# Side-chain requirements for a minibinder against 3-hydroxyisobutyrate dehydrogenase

A surface that mixes aromatic rings with lysines poses a chemical problem: a binder must cover the nonpolar groups without stranding the charged ones away from water. Such a site, largely helical, lies on 3-hydroxyisobutyrate dehydrogenase from Zizania palustris. None of the binders described here has been made or assayed, and their structures and binding effects are all predictions.

Target sequence, possibly one domain of the enzyme: MMLDAPMSGGVPAAEAGKLTFMVAKICNNMAMAISMLGVSEAFTLGQHLGIKHSVLTDIFNCSSARCWSSNTYNPVPGVMLGVPSSRNYDGGFTSKLMAKDLGLAMASASGVGFKCLIGSQALEIYRKLCDDGCELKDYSCAFRHYYASKDEK

Starting binder, a helical protein of 84 residues: SDEVIVEYLIADLNQDAEIFKEQLPVLLKQLDPKAAVEILTALLKELEKRNEKKPSEDIKDAIKFAEEEKKEYEKKLKEERAAQ

Computed backbone of the complex, before any changes:
């Protein structure tokens, strides 16, 4: 497990590179969980203020909020073709795997005395998503579960 | 283990084939050539297994990409051994 792996000295070069990759994936996936939740929440705010998700997606994608979660992996059903949100969140990267990686990220942070403010909240959100029966759905399904209006569910 | 790394690479492919193609070289660059060839061998075995069960153009393209990477790292490994 990541927490038990050596981080320096005495580690062969091959193992150091593999460890670097796995740590980078855990960090990446924490960042992507936070990004997906942030985009989902912002889209929901915009909708309540009178902006359609498709319009706000277009605006984000030519603005400083442009990110993979908005322009490549959009969480809103029907806004973007070819992504899990437009196929009932089937396929992709499961919420169970995201919760696992967030758990590893939080355990790793604790081991080095670092407290992840937003990452810890993301972990709680994804664990509850799994408990609520969405563990095999793509992690972008957090939009539908937590933020979508009745008509979008 | 190499199985965990292969799982992450497959997860990248399942999310977006472009992420898979962008991430694989970054990982391999951080490994010595022997370790890179070992990872690529394990990855190809898993990709071929999955393509046999459920053929997919994304998986076929990933196999081709990984085969080209493996050939490059096999060349580097041969050069490294010749330099010793």
């Amino acid at each position: 497990m990541m927490l038990d792996a050596p981080m320096s000295g005495g580690v062969p070069a091959a193992e150091a590179g593999k460890l670097t990759f796995m740590v980078a994936k855990i960090c990446n996936n924490m960042a992507m969980a936070i990004s997906m939740l942030g985009v989902s929440e912002a889209f929901t705010l915009g909708q309540h203020l009178g902006i359609k998700h498709s319009v706000l997606t277009d605006i984000f994608n030519c603005s400083s909020a442009r990110c993979w979660s908005s322009n490549t992996y959009n969480p809103v059903p029907g806004v973007m073709l070819g992504v899990p949100s437009s196929r009932n969140y089937d396929g992709g990267f499961t919420s169970k795997l995201m919760a696992k990686d967030l758990g590893l990220a939080m355990a790793s942070a604790s081991g080095v005395g670092f407290k992840c403010l937003i990452g810890s909240q993301a972990l709680e959100i994804y664990r509850k998503l799994c408990d609520d029966g969405c563990e095999l759905k793509d992690y972008s399904c957090a939009f539908r579960h937590y933020y979508a209006s009745k008509d979008e569910k | 283990s190499d199985e965990v790394i292969v799982e992450y690479l497959i997860a990248d492919l399942n999310q977006d084939a472009e992420i898979f193609k962008e991430q694989l070289p970054v990982l391999l660059k951080q490994l010595d050539p022997k370790a890179a060839v070992e990872i690529l061998t394990a990855l190809l075995k898993e990709l071929e297994k999955r393509n046999e069960k459920k053929p997919s153009e994304d998986i076929k393209d990933a196999i081709k990409f990984a085969e080209e990477e493996k050939k490059e790292y096999e060349k580097k490994l041969k050069e490294e051994r010749a330099a010793q």

Each step makes one or more replacements in the binder and compares the result with the parent sequence, meaning the best design up to that point.

## 1. p.Gln15Glu + p.Leu27Val + p.Gln30Val + p.Ile39Ala

Binder Gln15 lies against target Trp68, Tyr73 and Phe93, Leu27 against Phe21, and Ile39 against Lys18, while Gln30 grazes Gly17 and Thr20. As a result of these replacements, much predicted affinity is lost. No reliable complex emerges. A charge among aromatic rings and smaller nonpolar side chains are both plausible causes.

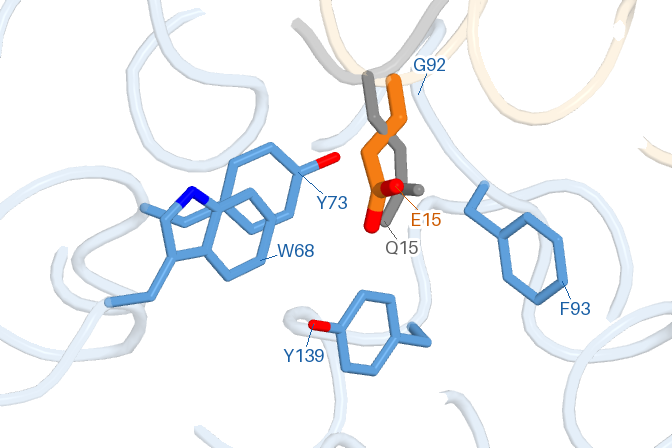
The p.Gln15Glu site with target Trp68, Tyr73 and Phe93, showing the old side chain in gray, the new in orange and target residues in blue. In every panel, a dashed line is a polar contact in that particular model; the text follows the consensus of the predictions, so the two can differ.

## 2. p.Asp12Tyr

Asp12, in the binder's first helix, forms a salt bridge with target Lys25. Relative to the parent sequence, predicted binding deteriorates sharply. The binder cannot be placed with confidence, possibly because tyrosine supplies no negative charge for the lysine.

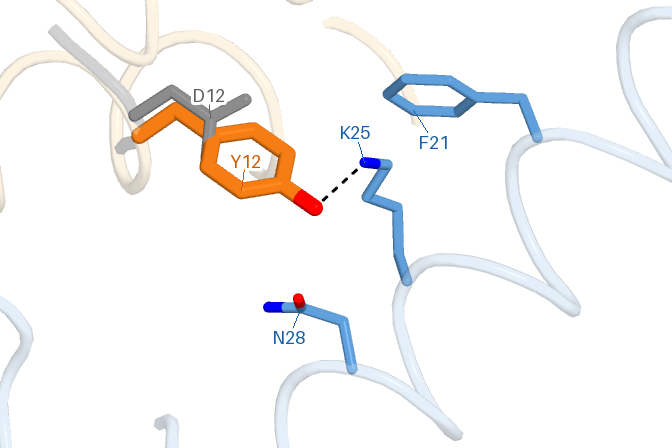
The p.Asp12Tyr site with target Phe21, Lys25 and Asn28.

## 3. p.Asp12Gln

The same partner of target Lys25 now becomes a neutral amide. Predicted binding under p.Asp12Gln is severely impaired, again without a dependable pose. Glutamine is polar and much smaller than tyrosine, so loss of the carboxylate is the simplest explanation for both results.

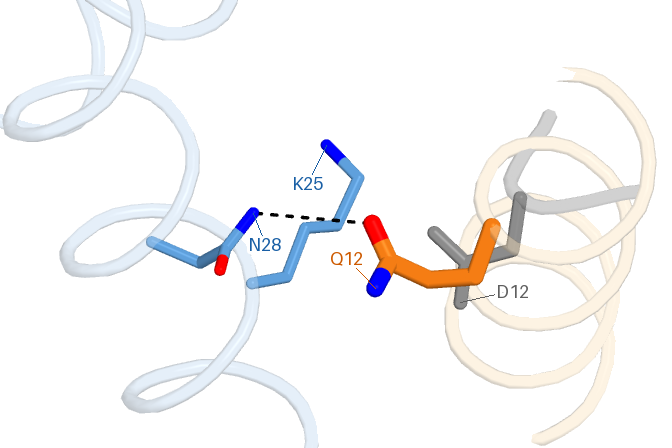
The p.Asp12Gln site with target Lys25 and Asn28.

## 4. p.Asn14Thr + p.Gln23Glu + p.Leu27Ile + p.Asp32Glu

Binder Leu27 rests on target Phe21, whereas Asn14, Gln23 and Asp32 only brush Gly92, Lys25 and Ala14, respectively. When introduced together, these replacements greatly impair modelled binding. The docking becomes uncertain. Branching near the backbone may suit position 27 poorly, but that effect is not isolated.

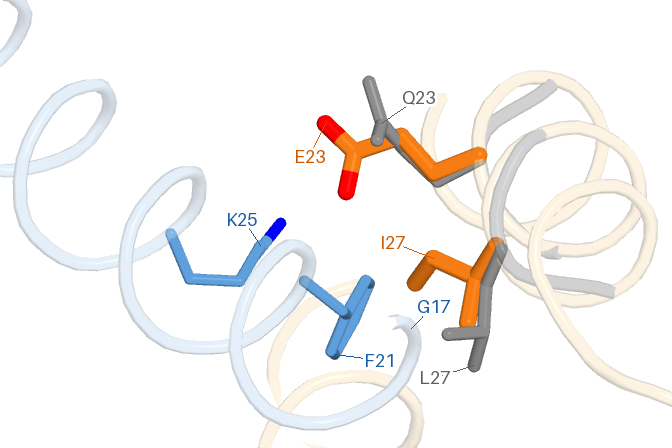
The p.Gln23Glu + p.Leu27Ile sites, laid onto the earlier design's pose, with target Gly17, Phe21 and Lys25.

## 5. p.Asp2Phe + p.Tyr8Met + p.Leu31Tyr + p.Asp32Glu

Binder Asp2 pairs with target Lys18, and Tyr8 contacts Phe21 and Lys25 while hydrogen bonding to Asp101. In a binder loop, Leu31 covers target Gly17 and Lys18, and Asp32 skims Ala14. With these replacements, a large share of computed affinity is lost, and no arrangement is trustworthy. Removal of the Asp2 charge may contribute, although any of the four could be responsible.

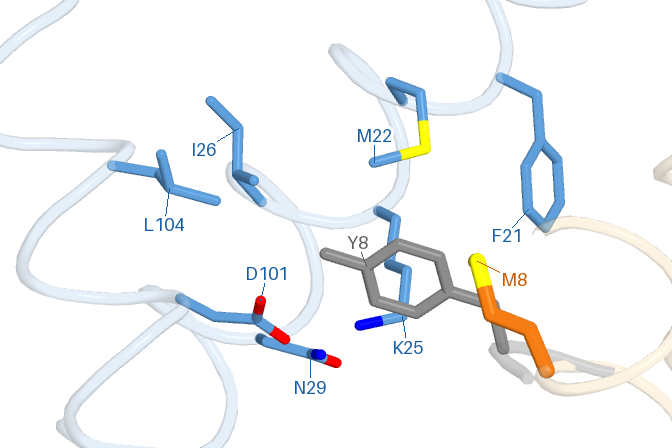
The p.Tyr8Met site with target Phe21, Met22, Lys25 and Asp101.

## 6. p.Glu52Lys

Glu52, in the binder's third helix, has no lasting contact with the target. Relative to the parent sequence, predicted binding persists essentially unchanged. Lys52 also stays clear of the interface, which probably explains why the charge reversal is tolerated. Binder Gln23 gains a hydrogen bond to target Lys25, but the starting design remains the parent sequence.

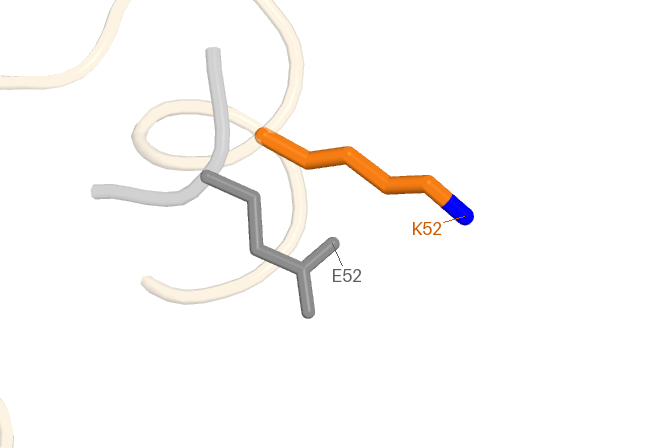
The p.Glu52Lys site, with no target residue near enough to be drawn.

## 7. p.Tyr8Met + p.Gln23Asp + p.Ile39Met

Binder Tyr8 contacts target Phe21, Lys25 and Asp101; Gln23, in the second helix, hardly reaches Lys25; and Ile39 leans on Lys18. Predicted binding under this combination is improved, and all three replacements are carried forward.

Met8 lies against target Met22 and Lys25, giving up Phe21 and the hydrogen bond to Asp101. Asp23 meets Phe21 and forms a second salt bridge to Lys25, while Met39 keeps the Lys18 contact. At target Gly17, binder Gln30 takes over from Leu31. Extra charge pairing and flexible methionine packing could both help. Since Met8 also appears in step 5, it evidently does not decide the outcome alone.

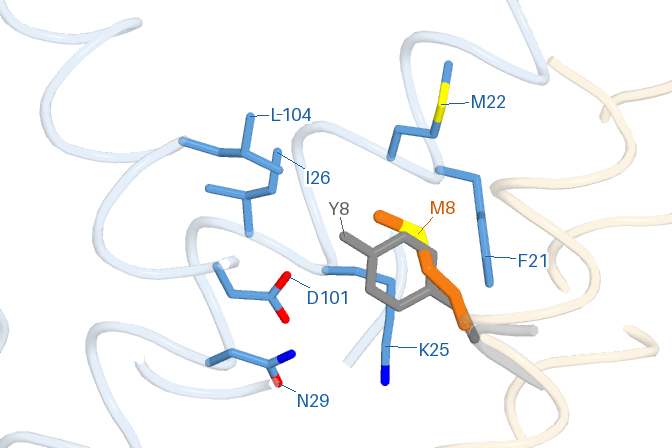
The p.Tyr8Met site with target Phe21, Met22, Lys25 and Asp101.

## 8. p.Ile19Trp

Ile19, in the binder's second helix, sits against target Trp68. When introduced into this binder, p.Ile19Trp strongly impairs predicted binding. Trp19 still touches Trp68, and binder Leu31 regains Gly17, so the contacts do not explain the loss. The indole may simply be too bulky here.

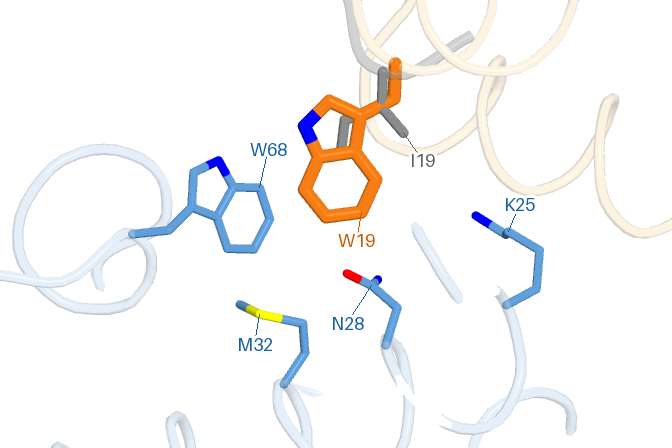
The p.Ile19Trp site with target Lys25, Met32 and Trp68.

## 9. p.Gln30Leu

Gln30, farther along the same helix, contacts target Gly17. As a result of p.Gln30Leu, predicted affinity is gained, and the variant becomes the parent sequence. Leu30 spans target Gly17, Thr20 and Phe21. Glycine has no side chain and leaves room on the helix surface, which leucine probably fills without the cost of shielding a polar amide from water.

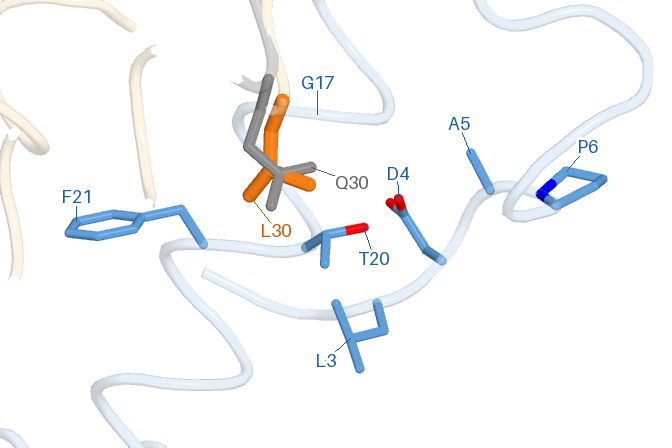
The p.Gln30Leu site with target Gly17, Thr20 and Phe21.

## 10. p.Ile10Val + p.Gln15Met + p.Pro25Lys + p.Lys78Ala

Binder Gln15 lies among target Trp68, Tyr73 and Phe93, while Ile10, Pro25 and Lys78 make no persistent contact. Relative to the parent sequence, computed binding improves, and all four replacements are retained.

Met15 keeps the three aromatic contacts and adds target Met32; the other new residues remain off the interface. A flexible, polarizable thioether suits aromatic surroundings, making Met15 a likely contributor. However, removing a proline may also stabilize the binder's second helix, and the effects cannot be separated.

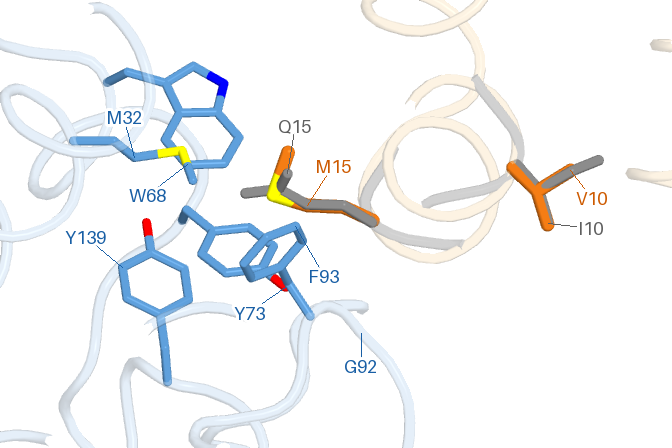
The p.Gln15Met + p.Ile10Val sites with target Met32, Trp68, Tyr73 and Phe93.

## 11. p.Leu27Ala

Leu27 extends from the binder's second helix onto target Phe21. Predicted binding under p.Leu27Ala is impaired, and leucine stays. Ala27 still touches the ring, binder Val26 joins it, and Asp23 adds packing against Lys25. However, Leu31 loses target Ala14 and Gly17, and Met39 loses Lys18. The smaller side chain may let the binder shift at the expense of these neighboring contacts.

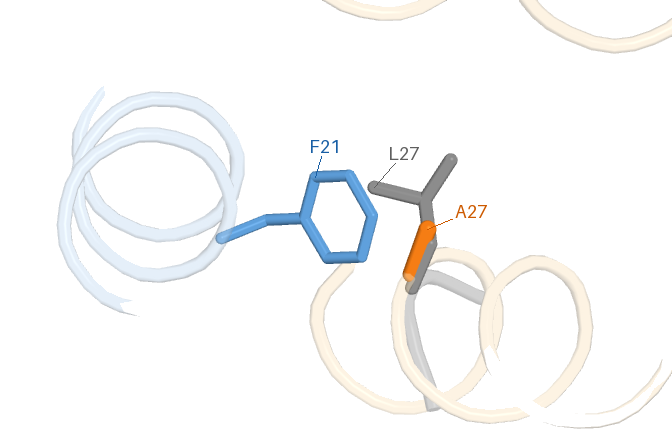
The p.Leu27Ala site with target Phe21.

## 12. p.Asp16Asn + p.Ile19Val + p.Asp23Ser + p.Leu31Ile

Binder Asp16 grazes target Trp68 and Thr72, Ile19 contacts Trp68, Asp23 engages Phe21 and Lys25, and Leu31 covers Ala14, Gly17 and Lys18. Together these replacements have no appreciable effect on predicted binding, and the parent sequence is kept.

Asn16 and Val19 both rest on Trp68. Ser23 keeps Phe21 but has no salt bridge, Ile31 loses Lys18, and Leu30 loses Thr20. The Asp23 charge thus seems more dispensable than that of Asp12, although gains elsewhere could mask its loss.

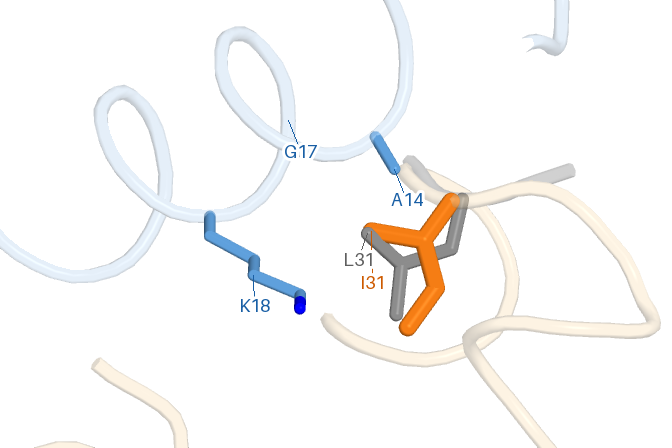
The p.Leu31Ile site with target Ala14, Gly17 and Lys18.

## 13. p.Asn14Phe + p.Met15Tyr + p.Asp32Gly + p.Met39Asn

Binder Met15 occupies the aromatic cluster beside target Met32, Met39 contacts Lys18, and Asn14 and Asp32 skim Gly92 and Ala14. As a result of these replacements, modelled affinity is largely lost.

Tyr15 exchanges target Met32 for Tyr139, Phe14 remains peripheral, and Gly32 and Asn39 have no stable contact. Binder Ile19 also loses Trp68, and Leu31 loses Gly17. A rigid ring at position 15 and lost nonpolar packing at 39 may both contribute.

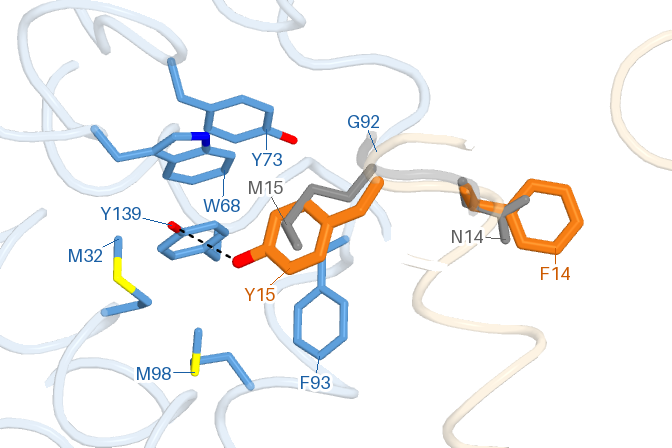
The p.Met15Tyr + p.Asn14Phe sites with target Met32, Trp68, Phe93 and Tyr139.

## 14. p.Met8Phe + p.Asp12Thr + p.Asp23Ile

All three original residues meet target Lys25, Met8 by packing and the aspartates by salt bridges; Met8 also touches Met22, and Asp23 touches Phe21. Relative to the parent sequence, predicted binding deteriorates severely. No credible pose remains, plausibly because the lysine loses both acidic partners.

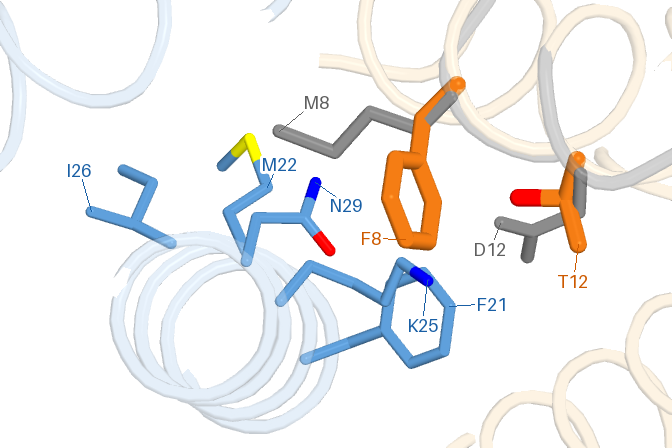
The p.Met8Phe + p.Asp12Thr sites, laid onto the earlier design's pose, with target Phe21, Met22 and Lys25.

## 15. p.Leu9Ala + p.Asp12Met + p.Leu30Ile + p.Asp32Asn

Binder Asp12 pairs with target Lys25, and Leu30 covers Gly17, Thr20 and Phe21, while Leu9 and Asp32 lightly touch Phe21 and Ala14. Computed binding under this set is greatly impaired, and the binder's position is unresolved. By analogy with steps 2 and 3, losing Asp12 could suffice, so little can be concluded about the other replacements.

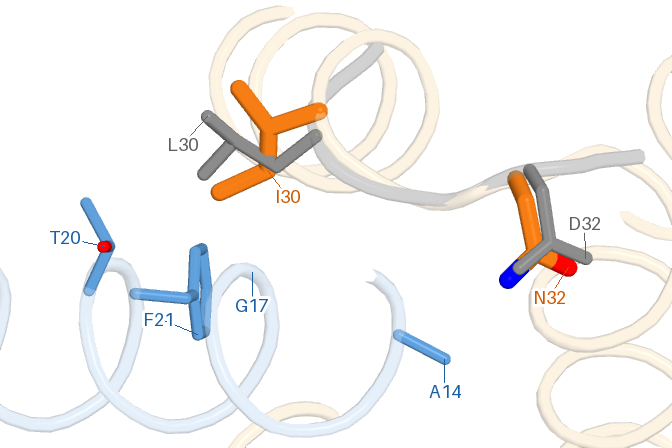
The p.Leu30Ile + p.Asp32Asn sites, laid onto the earlier design's pose, with target Ala14, Gly17, Thr20 and Phe21.

## 16. p.Asp2Glu + p.Leu9Asn + p.Ala11Pro + p.Met15Arg

Along the binder's first helix, Asp2 pairs with target Lys18, Leu9 grazes Phe21, Ala11 contacts Phe93, and Met15 sits in the aromatic cluster. When introduced together, these replacements drastically impair predicted binding, leaving no convincing complex. Proline may disrupt the helix, and arginine may bring a poorly solvated charge into the cluster.

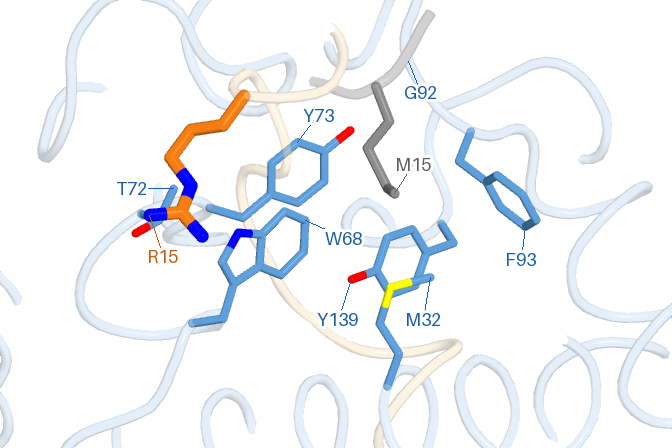
The p.Met15Arg site, laid onto the earlier design's pose, with target Met32, Trp68, Tyr73 and Phe93.

## 17. p.Leu27Tyr

Here an aromatic ring replaces the binder leucine that lies on target Phe21. As a result of p.Leu27Tyr, much predicted affinity is lost. Tyr27 reaches both Phe21 and Lys18, but binder Leu31 loses Gly17 and Lys18, and Met39 loses Lys18. Since alanine also disturbs these neighbors, the position appears to need leucine's particular size and shape.

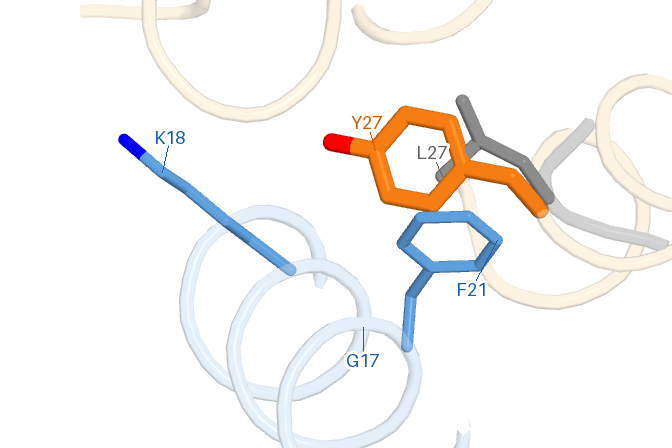
The p.Leu27Tyr site with target Gly17, Lys18 and Phe21.

## 18. p.Met8Tyr + p.Asn14Leu + p.Met15Phe + p.Asp23Tyr

Binder Met8 contacts target Met22 and Lys25, Asn14 brushes Gly92, Met15 occupies the aromatic cluster, and Asp23 engages Phe21 and Lys25. Relative to the parent sequence, modelled binding deteriorates substantially.

Tyr8 keeps Met22 and recovers the hydrogen bond to Asp101 but leaves Lys25. Phe15 retains methionine's partners and adds Tyr139, while Leu14 stays marginal. Tyr23 touches Lys25 without a salt bridge and loses Phe21, and Leu31 loses Gly17. Three new rings may crowd the interface, though none can be blamed individually.

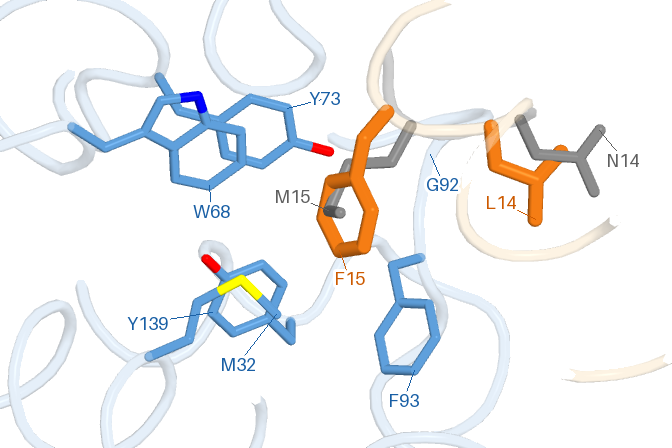
The p.Met15Phe + p.Asn14Leu sites with target Met32, Trp68, Phe93 and Tyr139.

## The resulting design and the requirements of the site

The best design is that of step 10, carrying p.Tyr8Met + p.Ile10Val + p.Gln15Met + p.Gln23Asp + p.Pro25Lys + p.Gln30Leu + p.Ile39Met + p.Lys78Ala. It is predicted to bind far better than the starting binder, with a confidently modelled interface.

Final sequence: SDEVIVEMLVADLNMDAEIFKEDLKVLLKLLDPKAAVEMLTALLKELEKRNEKKPSEDIKDAIKFAEEEKKEYEKKLAEERAAQ

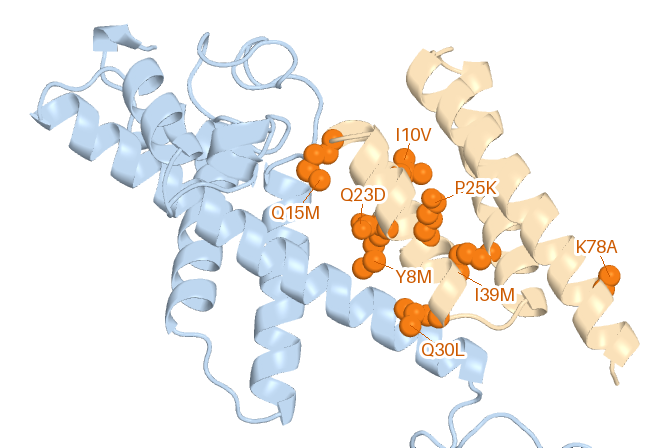
The final complex, with the target in pale blue, the binder in pale orange and side chains that differ from the start as orange spheres.

The predictions favor acidic partners for the target's lysines. Binder Asp12, opposite Lys25, is the clearest case, since every variant lacking it loses a reliable pose. Asp23 supports the same lysine but appears less critical, and Asp2 pairs with Lys18, although it is never varied alone.

Around these charges, the predictions favor medium-sized nonpolar side chains. Leucines at binder positions 27 and 30 cover target Phe21 and the space over Gly17, and both are supported by single replacements. Met15 suits the cluster of target Met32, Trp68, Tyr73 and Phe93, flanked by binder Ala11 and Ile19. Binder Val4, Ile5 and Met8 cover target Met22, while Leu31 and Met39 lie against Lys18.

The predictions disfavor neutralizing position 12, shrinking position 27 to alanine, and placing a large ring at 19 or 27. On weaker evidence from combined replacements, they also argue against a charged or aromatic residue at 15 and proline within the first helix.